Side-chain swaps in a minibinder against 6542_t:CDS:1

The target is the eukaryotic protein 6542_t:CDS:1, or possibly one domain of it.

Target sequence: MSLYFRVKNRRTTIFVTSNPQDEIYSIHKVLSSIISKDPKHIRLYNGDNLLDAGQTVESAGLTDEMVLGMTTFDEETDKWEELQIDKPEPADYEVSSYDEDNYGKGKAKA

Starting binder, 63 residues: NSLLKALKILLKVLKEEGPPPNQRVIFPQKKGIMHVFDVKRIKIKKNKYIYIIKFKKLKYKPQ

Predicted complex (target, then binder):
């Protein structure tokens, strides 16, 4: 059984999957390869709560479709990034198009 | 189809969260490939926006 999480950092959202028995550090490793950072230089948050990388996903109380915050260590300033996950203001929005389509033109479901 | 599945999830997220302008959404896939959606928010009226979504496939180094 796989769980999906949305990992958010600034203006980036990374979808990751894990199993309940996986260590949270396994999520650090996946993110590490995607953003090219040392997995020890990644912090994950559930809300304001820093997640313990040694816990399992299940023992940390994580559930499917949860949103996790991510910060990284900035080696140039020798500081951890501040956690900043601001939701945008509520507004009407519509998806007008997408530009790349490797399957041919616009055969979306009617 | 994994691309359509990812797009469906992205549209649900945009509807629920109303993401900030110029957002990047990444879906890692197998074989060191990730599906990347660059989302641009365009204001068309006061408090009314549309989103333009650009898709690309990028490689990353698997662990």
């Amino acid at each position: 059984m796989s769980l999906y999480f949305r990992v958010k950092n600034r203006r980036t959202t990374i979808f990751v999957t894990s199993n309940p028995q996986d260590e949270i550090y396994s999520i650090h490793k996946v993110l590490s390869s995607i953003i090219s950072k040392d997995p020890k230089h990644i912090r994950l948050y559930n809300g304001d709560n820093l997640l313990d990388a040694g816990q399992t996903v299940e023992s940390a109380g994580l559930t499917d479709e949860m949103v996790l915050g991510m910060t990284t260590f900035d080696e140039e300033t020798d500081k951890w990034e501040e956690l900043q996950i601001d939701k945008p203001e509520p507004a009407d929005y519509e998806v007008s198009s997408y530009d790349e389509d490797n399957y041919g033109k616009g055969k979306a479901k009617a | 189809n994994s691309l359509l599945k990812a797009l469906k999830i992205l549209l649900k997220v945009l509807k629920e969260e109303g993401p900030p302008p110029n957002q990047r959404v990444i879906f890692p896939q197998k074989k060191g490939i990730m599906h990347v959606f660059d989302v641009k928010r365009i204001k068309i009226k006061k408090n009314k926006y549309i989103y333009i979504i650009k898709f690309k496939k990028l490689k990353y180094k698997p662990q």

The site centers on the target's strand from T12 to F15. Around it lie Y4, R6 and K8 on another strand, R11 in a loop, and S33 and I34 on a helix. The starting binder pairs its first strand with the target's through backbone hydrogen bonds, while its helix lies over F15 and offers acidic side chains to R6 and K8.

All the structures here are computed, and so is the direction of every change in binding; none of it has been checked by measurement. Each round makes one swap in the best design so far, the incumbent, and is judged against it.

Round 1. Q23L changes a glutamine on the binder's first strand that only brushes target K8, R11 and T13. With Q23L, the binder is expected to bind about as tightly. Leucine still skims R11 and T13, while elsewhere binder Q63 loses a hydrogen bond to target S32. Neither side chain engages the target firmly, which probably explains the indifference. The starting design remains the incumbent.

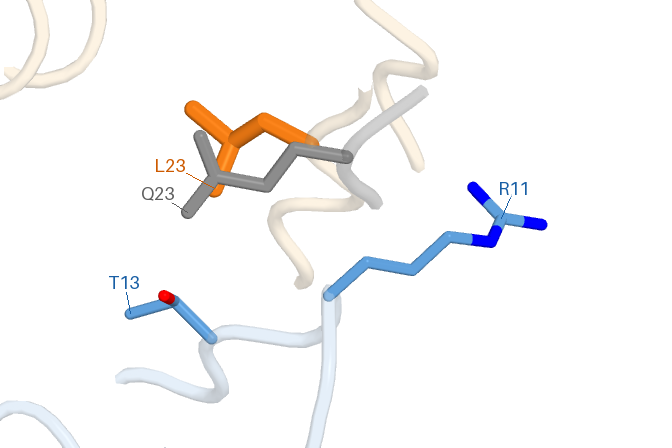
Q23L near target R11 and T13, with the old side chain in gray, the new one in orange and target residues in blue. In every panel, a dashed line is a polar contact in that particular model; the text counts only contacts that most of the models share.

Round 2. P20G replaces a proline with no steady target contact, in the loop after the binder's helix. The P20G form is predicted to grip the target more tightly and becomes the incumbent. The pose shifts, glycine grazes target P88, and binder V13 comes off target R6. These contacts don't explain the gain. Glycine allows backbone angles that proline forbids, so the loop may settle better in this particular sequence.

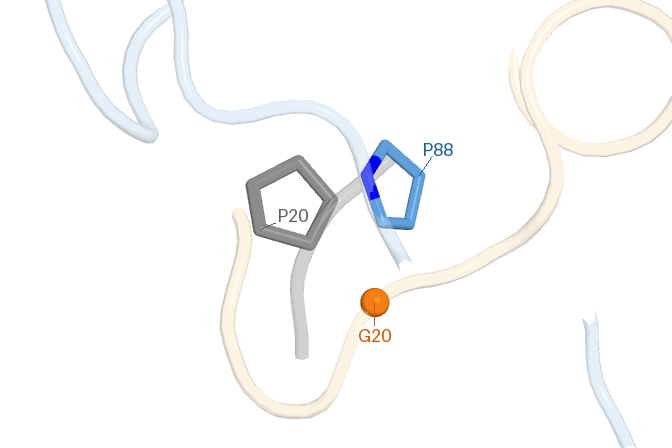
P20G beside target P88.

Round 3. G20E puts an acid in place of that glycine, which just reaches target P88. The predicted direction for binding is downward, so G20 stays. Glutamate does form a salt bridge with target R11, and in the shifted pose binder K61 makes a backbone hydrogen bond to target S33. An exposed ion pair often earns little because both partners are already well hydrated, and this one may not repay the rearrangement.

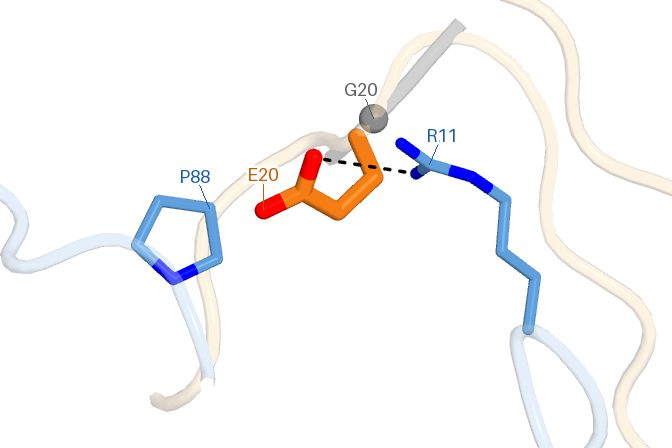
G20E with target R11 and P88.

Round 4. M34F alters the binder's second strand, where methionine lies against the target's I34 (the shared number is a coincidence). In the model, M34F appears to compromise binding, and it is dropped. The variant yields no reliable docked arrangement, so there are no new contacts to read. A rigid ring may not fit where a flexible chain does, but that is a guess.

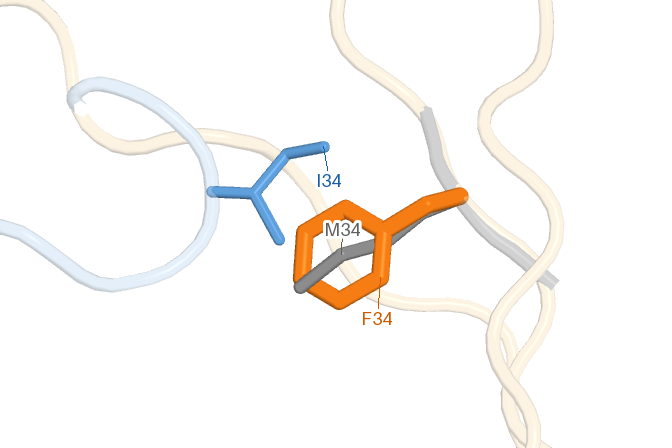
M34F laid onto the earlier design's pose, beside target I34.

Round 5. N22R replaces an asparagine at the start of the binder's first strand, in faint contact with target R11. The computed effect is unfavorable for binding, and N22 is kept. Arginine engages R11 no better. As the pose moves, binder K5 picks up target Y4 and binder K61 bonds to target S33, but binder P28 leaves target I14. Placing a positive charge near R11 could be the cost, as could the lost packing.

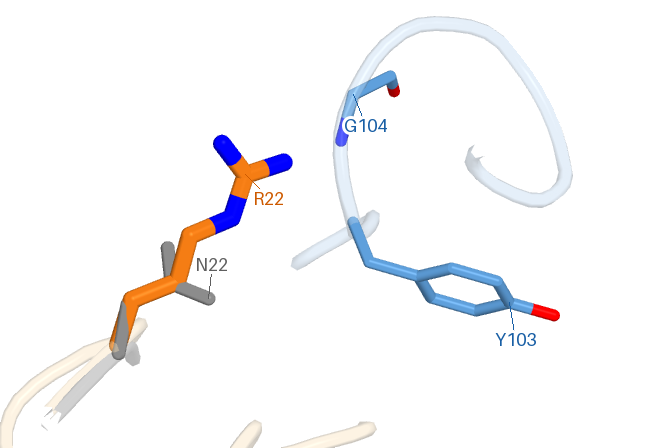
N22R with target Y103 and G104.

Round 6. P28A trims a proline on the binder's first strand that nestles against target I14, F15 and I34. With alanine there, the binder is expected to bind less tightly, so proline stays. Alanine only brushes target F15, V30 and I34, and new contacts elsewhere, including binder P21 on target E89, don't make up for it. The proline ring likely fills a hydrophobic nook between the target's strand and helix that a methyl group leaves partly empty.

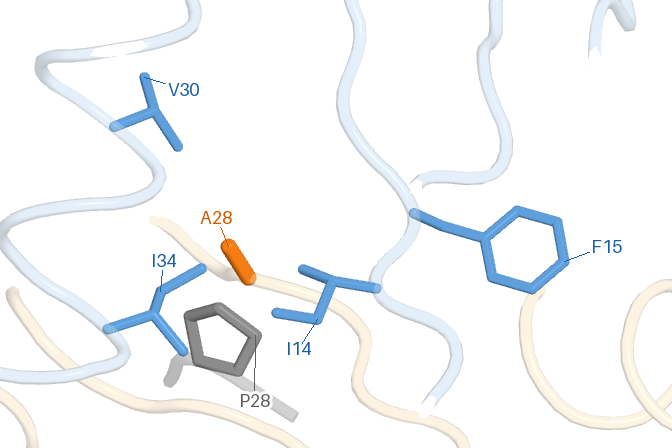
P28A among target I14, F15, V30 and I34.

Round 7. M34V puts a short, branched side chain in place of the binder methionine that rests on target I34. The M34V form is predicted to hold the target less tightly and is set aside. Valine still packs against target I34, but the pose shifts and binder P28 loses target I14. Keeping the local contact seems insufficient if the change in shape unsettles the packing next door.

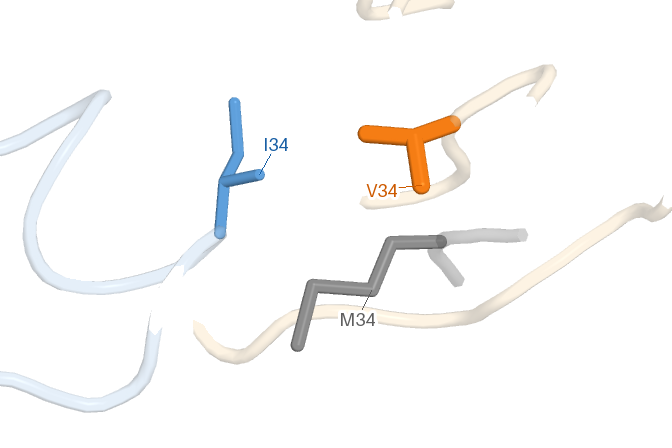
M34V beside target I34.

Round 8. Y49M changes a tyrosine on the binder's third strand that has no lasting contact with the target. Predicted binding moves in neither direction, and the incumbent stands. Methionine makes no steady contact either, although the pose adjusts and binder P21 meets target E89. This side chain probably contributes little to the interface.

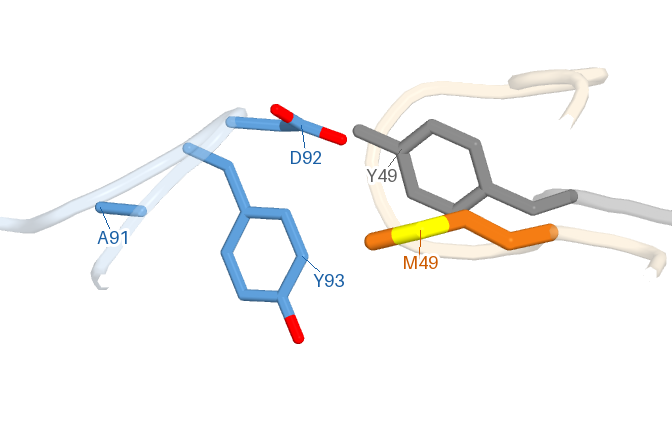
Y49M with target A91, D92 and Y93.

Round 9. M34I replaces the binder's methionine, still packed on target I34, with a branched residue of similar size. By the calculation, M34I appears to weaken binding, so M34 remains. The new isoleucine hardly reaches target I34, and a salt bridge gained between binder K12 and target E65 doesn't compensate. Phenylalanine, valine and isoleucine are all hydrophobic, which suggests that what counts here is methionine's slim, unbranched, flexible shape.

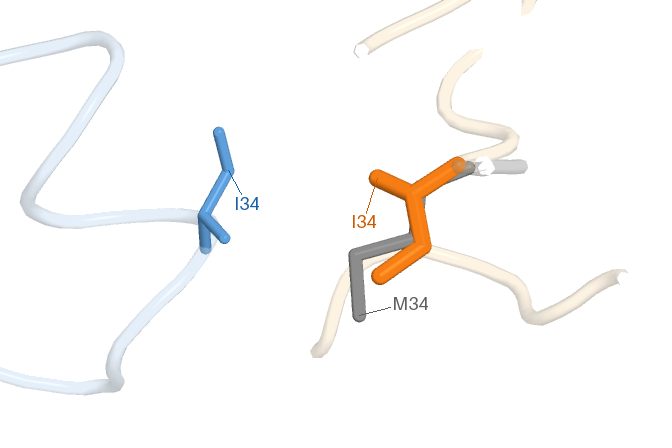
The binder's M34I beside the target's own I34.

Round 10. R24I sits in the binder's pairing strand, where arginine makes backbone hydrogen bonds with target R11 and T13 and leans on T12. The modelled effect on binding is neutral, and R24 stays. Isoleucine keeps all of those interactions, though the pose shifts and binder P28 slips off target I14. The hydrogen bonds belong to the main chain, which is likely why the arginine's charge can go.

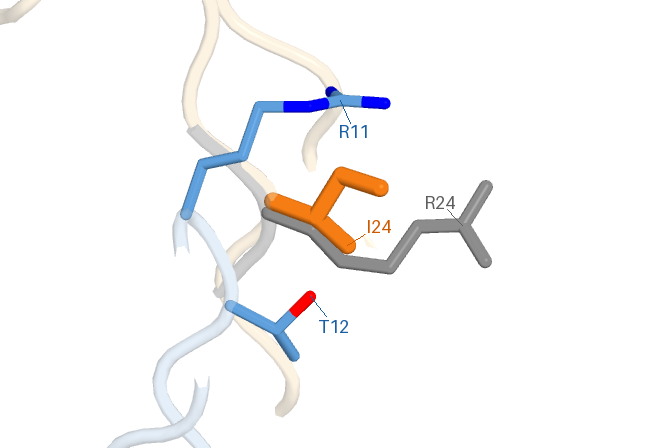
R24I with target R11 and T12.

Round 11. A6S adds a hydroxyl to a binder helix residue that has no steady target contact. With A6S, the binder is expected to bind more tightly, and this version takes over as incumbent. The pose shifts, but serine finds no steady partner on the target either. The contacts offer no explanation; an indirect effect on how the helix sits is possible.

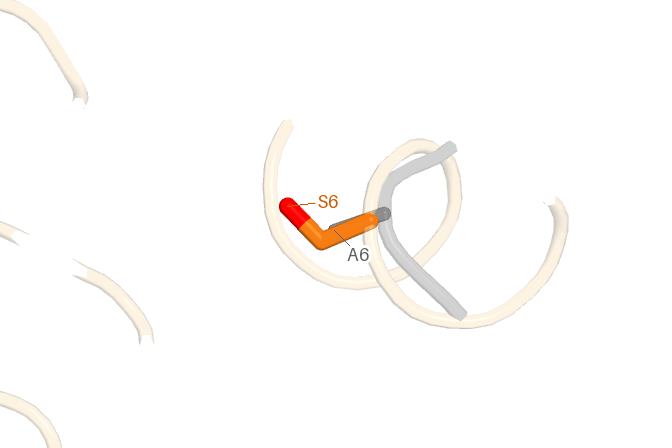
A6S, with no target residue close enough to be drawn.

Round 12. V25Y enlarges a valine in the binder's pairing strand that rests on target F15. The V25Y form is predicted to grip more tightly and is carried forward. Tyrosine packs against both T13 and F15, and in the adjusted pose binder Q23 settles on target R11 and binder I26 on target T12. The broad ring probably covers more of the target strand's face than valine can, helping its neighbors seat as well.

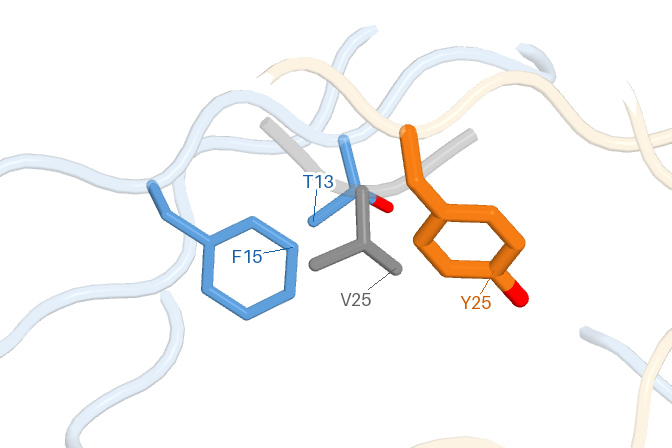
V25Y against target T13 and F15.

Round 13. G18K replaces a loop glycine just after the binder's helix, lightly touching target P88, E89 and A91. The predicted direction for binding is upward, and K18 joins the incumbent. The pose shifts and lysine keeps only a glancing contact with E89. That stretch of the target is rich in acidic residues, so a loose electrostatic attraction is plausible, but the lysine makes no salt bridge to confirm it.

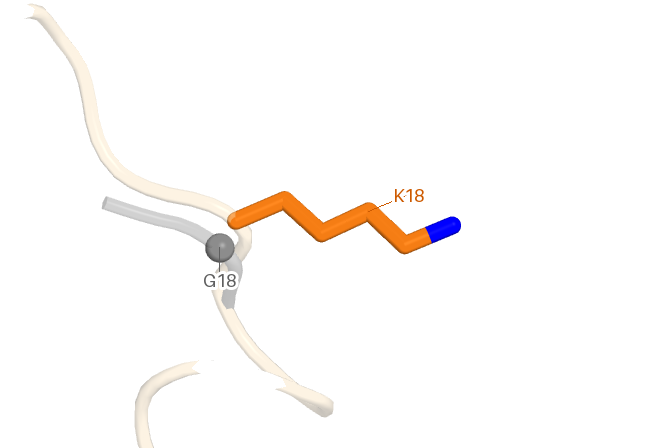
G18K, with no target residue near enough to be shown.

Round 14. S2K changes a serine at the start of the binder's helix, with no steady hold on the target. In the model, S2K appears to be neutral for binding, and it is not adopted. Lysine finds no partner, and binder R41 loses its salt bridge with target E89 as the pose moves. Extra positive charge does not seem to help wherever it happens to be placed.

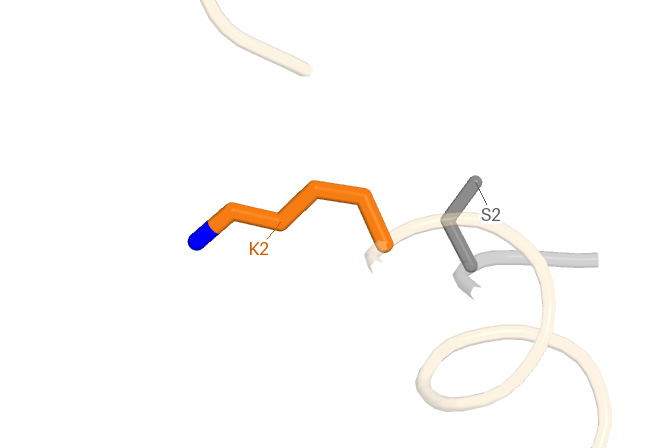
S2K, with no target residue within drawing range.

Round 15. G20P restores the binder's original loop proline in place of a glycine that now grazes target E89. The computed effect on binding is neutral, so G20 stays. Proline this time packs against target D86, K87 and P88, contacts it lacked at the start. Glycine's advantage in round 2 therefore seems to depend on context: with S6, K18 and Y25 present, the loop sits differently and either residue serves.

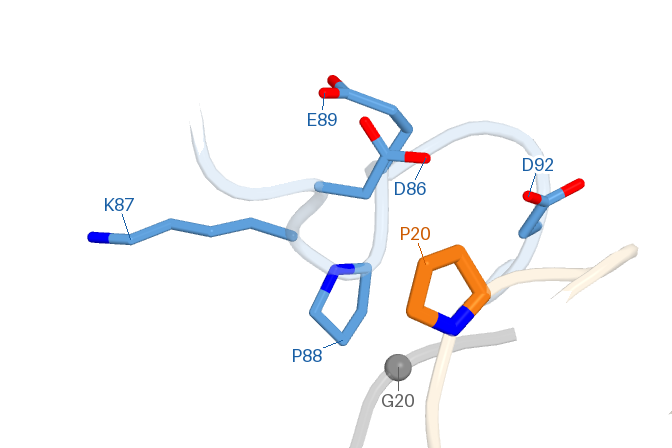
G20P with target D86, K87, P88, E89 and D92.

Round 16. R24H swaps the binder arginine that pairs its backbone with target R11 and T13 and packs on T12. With histidine, the binder is expected to bind just as tightly, and the incumbent is unchanged. The pose shifts, but the same hydrogen bonds and packing persist. As with isoleucine, the position appears to need a well-placed backbone more than any particular side chain.

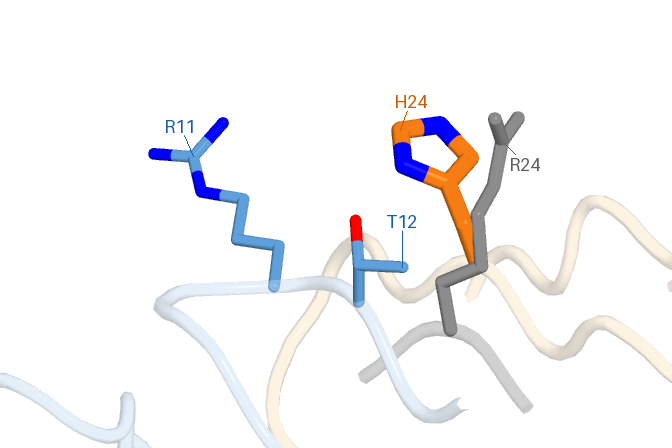
R24H with target R11 and T12.

Round 17. F27L removes an aromatic ring from the binder's pairing strand, where it lies on target F15. The F27L form is predicted to hold on about as tightly, and F27 is retained. Leucine also packs on F15, while binder P28 trades target I14 for F15. A sizeable hydrophobic side chain seems to be enough here, with or without a ring.

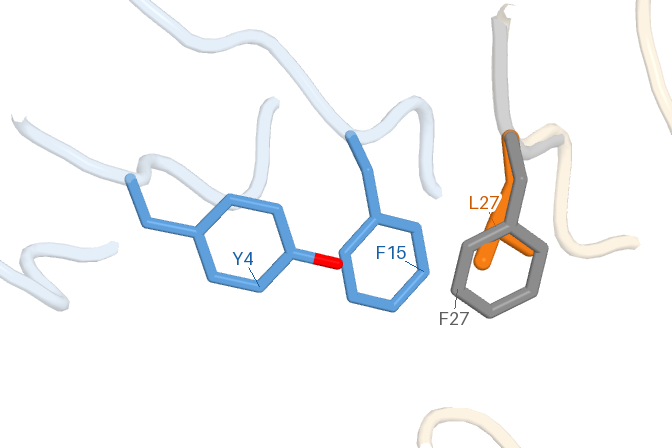
F27L with target Y4 and F15.

Round 18. Y25E puts an acid in place of the binder tyrosine covering target T13 and F15. Predicted binding heads downward, so Y25 stays. Glutamate hydrogen-bonds to T13 and still touches F15, while the shifted pose brings binder K12 close to the like-charged target R6. A carboxylate is probably a poor cover for a phenyl ring, and the new hydrogen bond doesn't seem to replace tyrosine's broad packing.

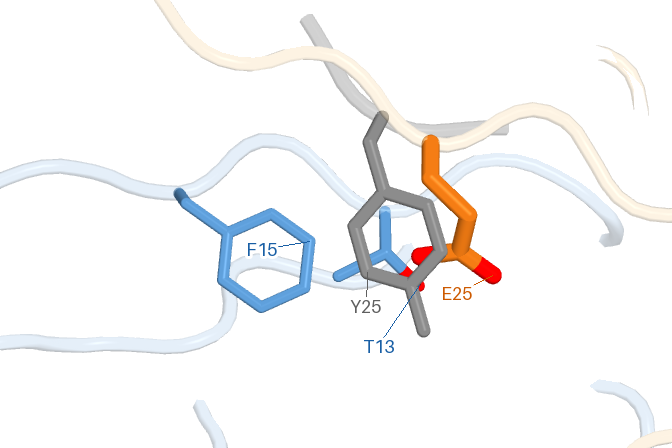
Y25E against target T13 and F15.

Round 19. E16Q neutralizes a glutamate on the binder's helix that forms a salt bridge with target R6. By the calculation, E16Q appears to leave binding about the same, and E16 is kept. The pose shifts and glutamine only skims R6. Binder E17, which pairs with both R6 and K8 in the incumbent, may make this bridge dispensable.

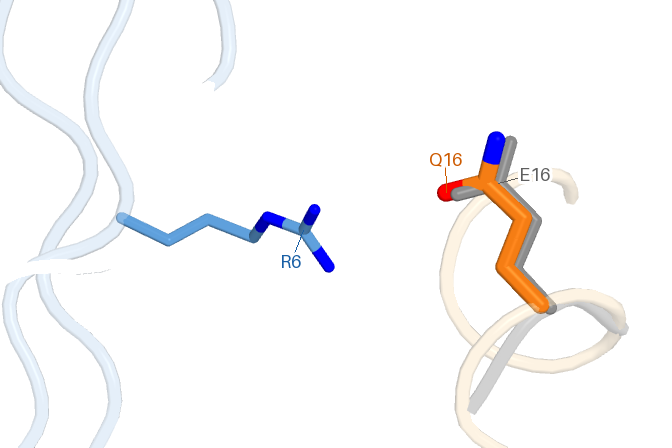
E16Q beside target R6.

The best design overall is the one from round 13, carrying A6S, G18K, P20G and V25Y. It is predicted to bind far better than the starting design, with a confidently modelled interface.

Final sequence: NSLLKSLKILLKVLKEEKPGPNQRYIFPQKKGIMHVFDVKRIKIKKNKYIYIIKFKKLKYKPQ

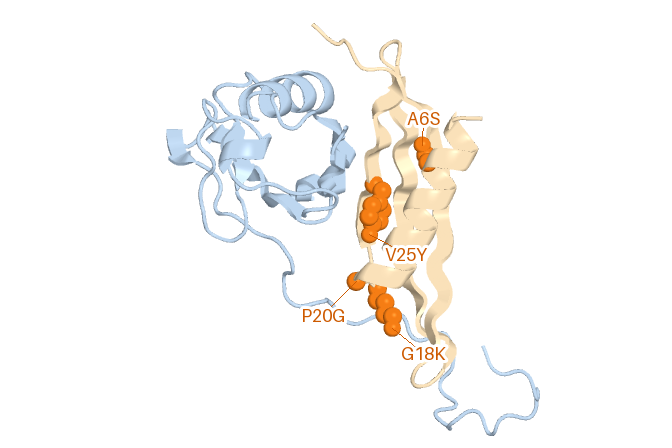
The final complex, with the target in pale blue, the binder in pale orange and the side chains that differ from the start as orange spheres.

The predictions favor a binder that pairs a strand with target R11 to F15 and covers the hydrophobic surface on both sides of that pairing. Binder positions 24 and 26 supply the backbone hydrogen bonds, and 24 accepts arginine, isoleucine or histidine. Over target T13 and F15, position 25 does best with tyrosine's broad ring, while 27 can be phenylalanine or leucine, and I9 and V13 close in on F15 from the helix. Toward target I14 and I34, the model favors proline at 28 and flexible methionine at 34. Binder I26 and Y60 also pack on target I34, though neither was varied.

Around that core, binder E16 and E17 meet target R6 and K8, and binder R41 meets target E89, but the bridges from E16 and R41 can each be lost at little predicted cost. Serine at 6 and lysine at 18 are favored for reasons the contacts leave unclear, and position 20 takes glycine or, in the final background, proline. The predictions argue against an acid at 20 or 25, arginine at 22, shrinking 28 to alanine, and aromatic or beta-branched residues at 34. On this target they favor well-fitted hydrophobic packing over an added salt bridge or hydrogen bond.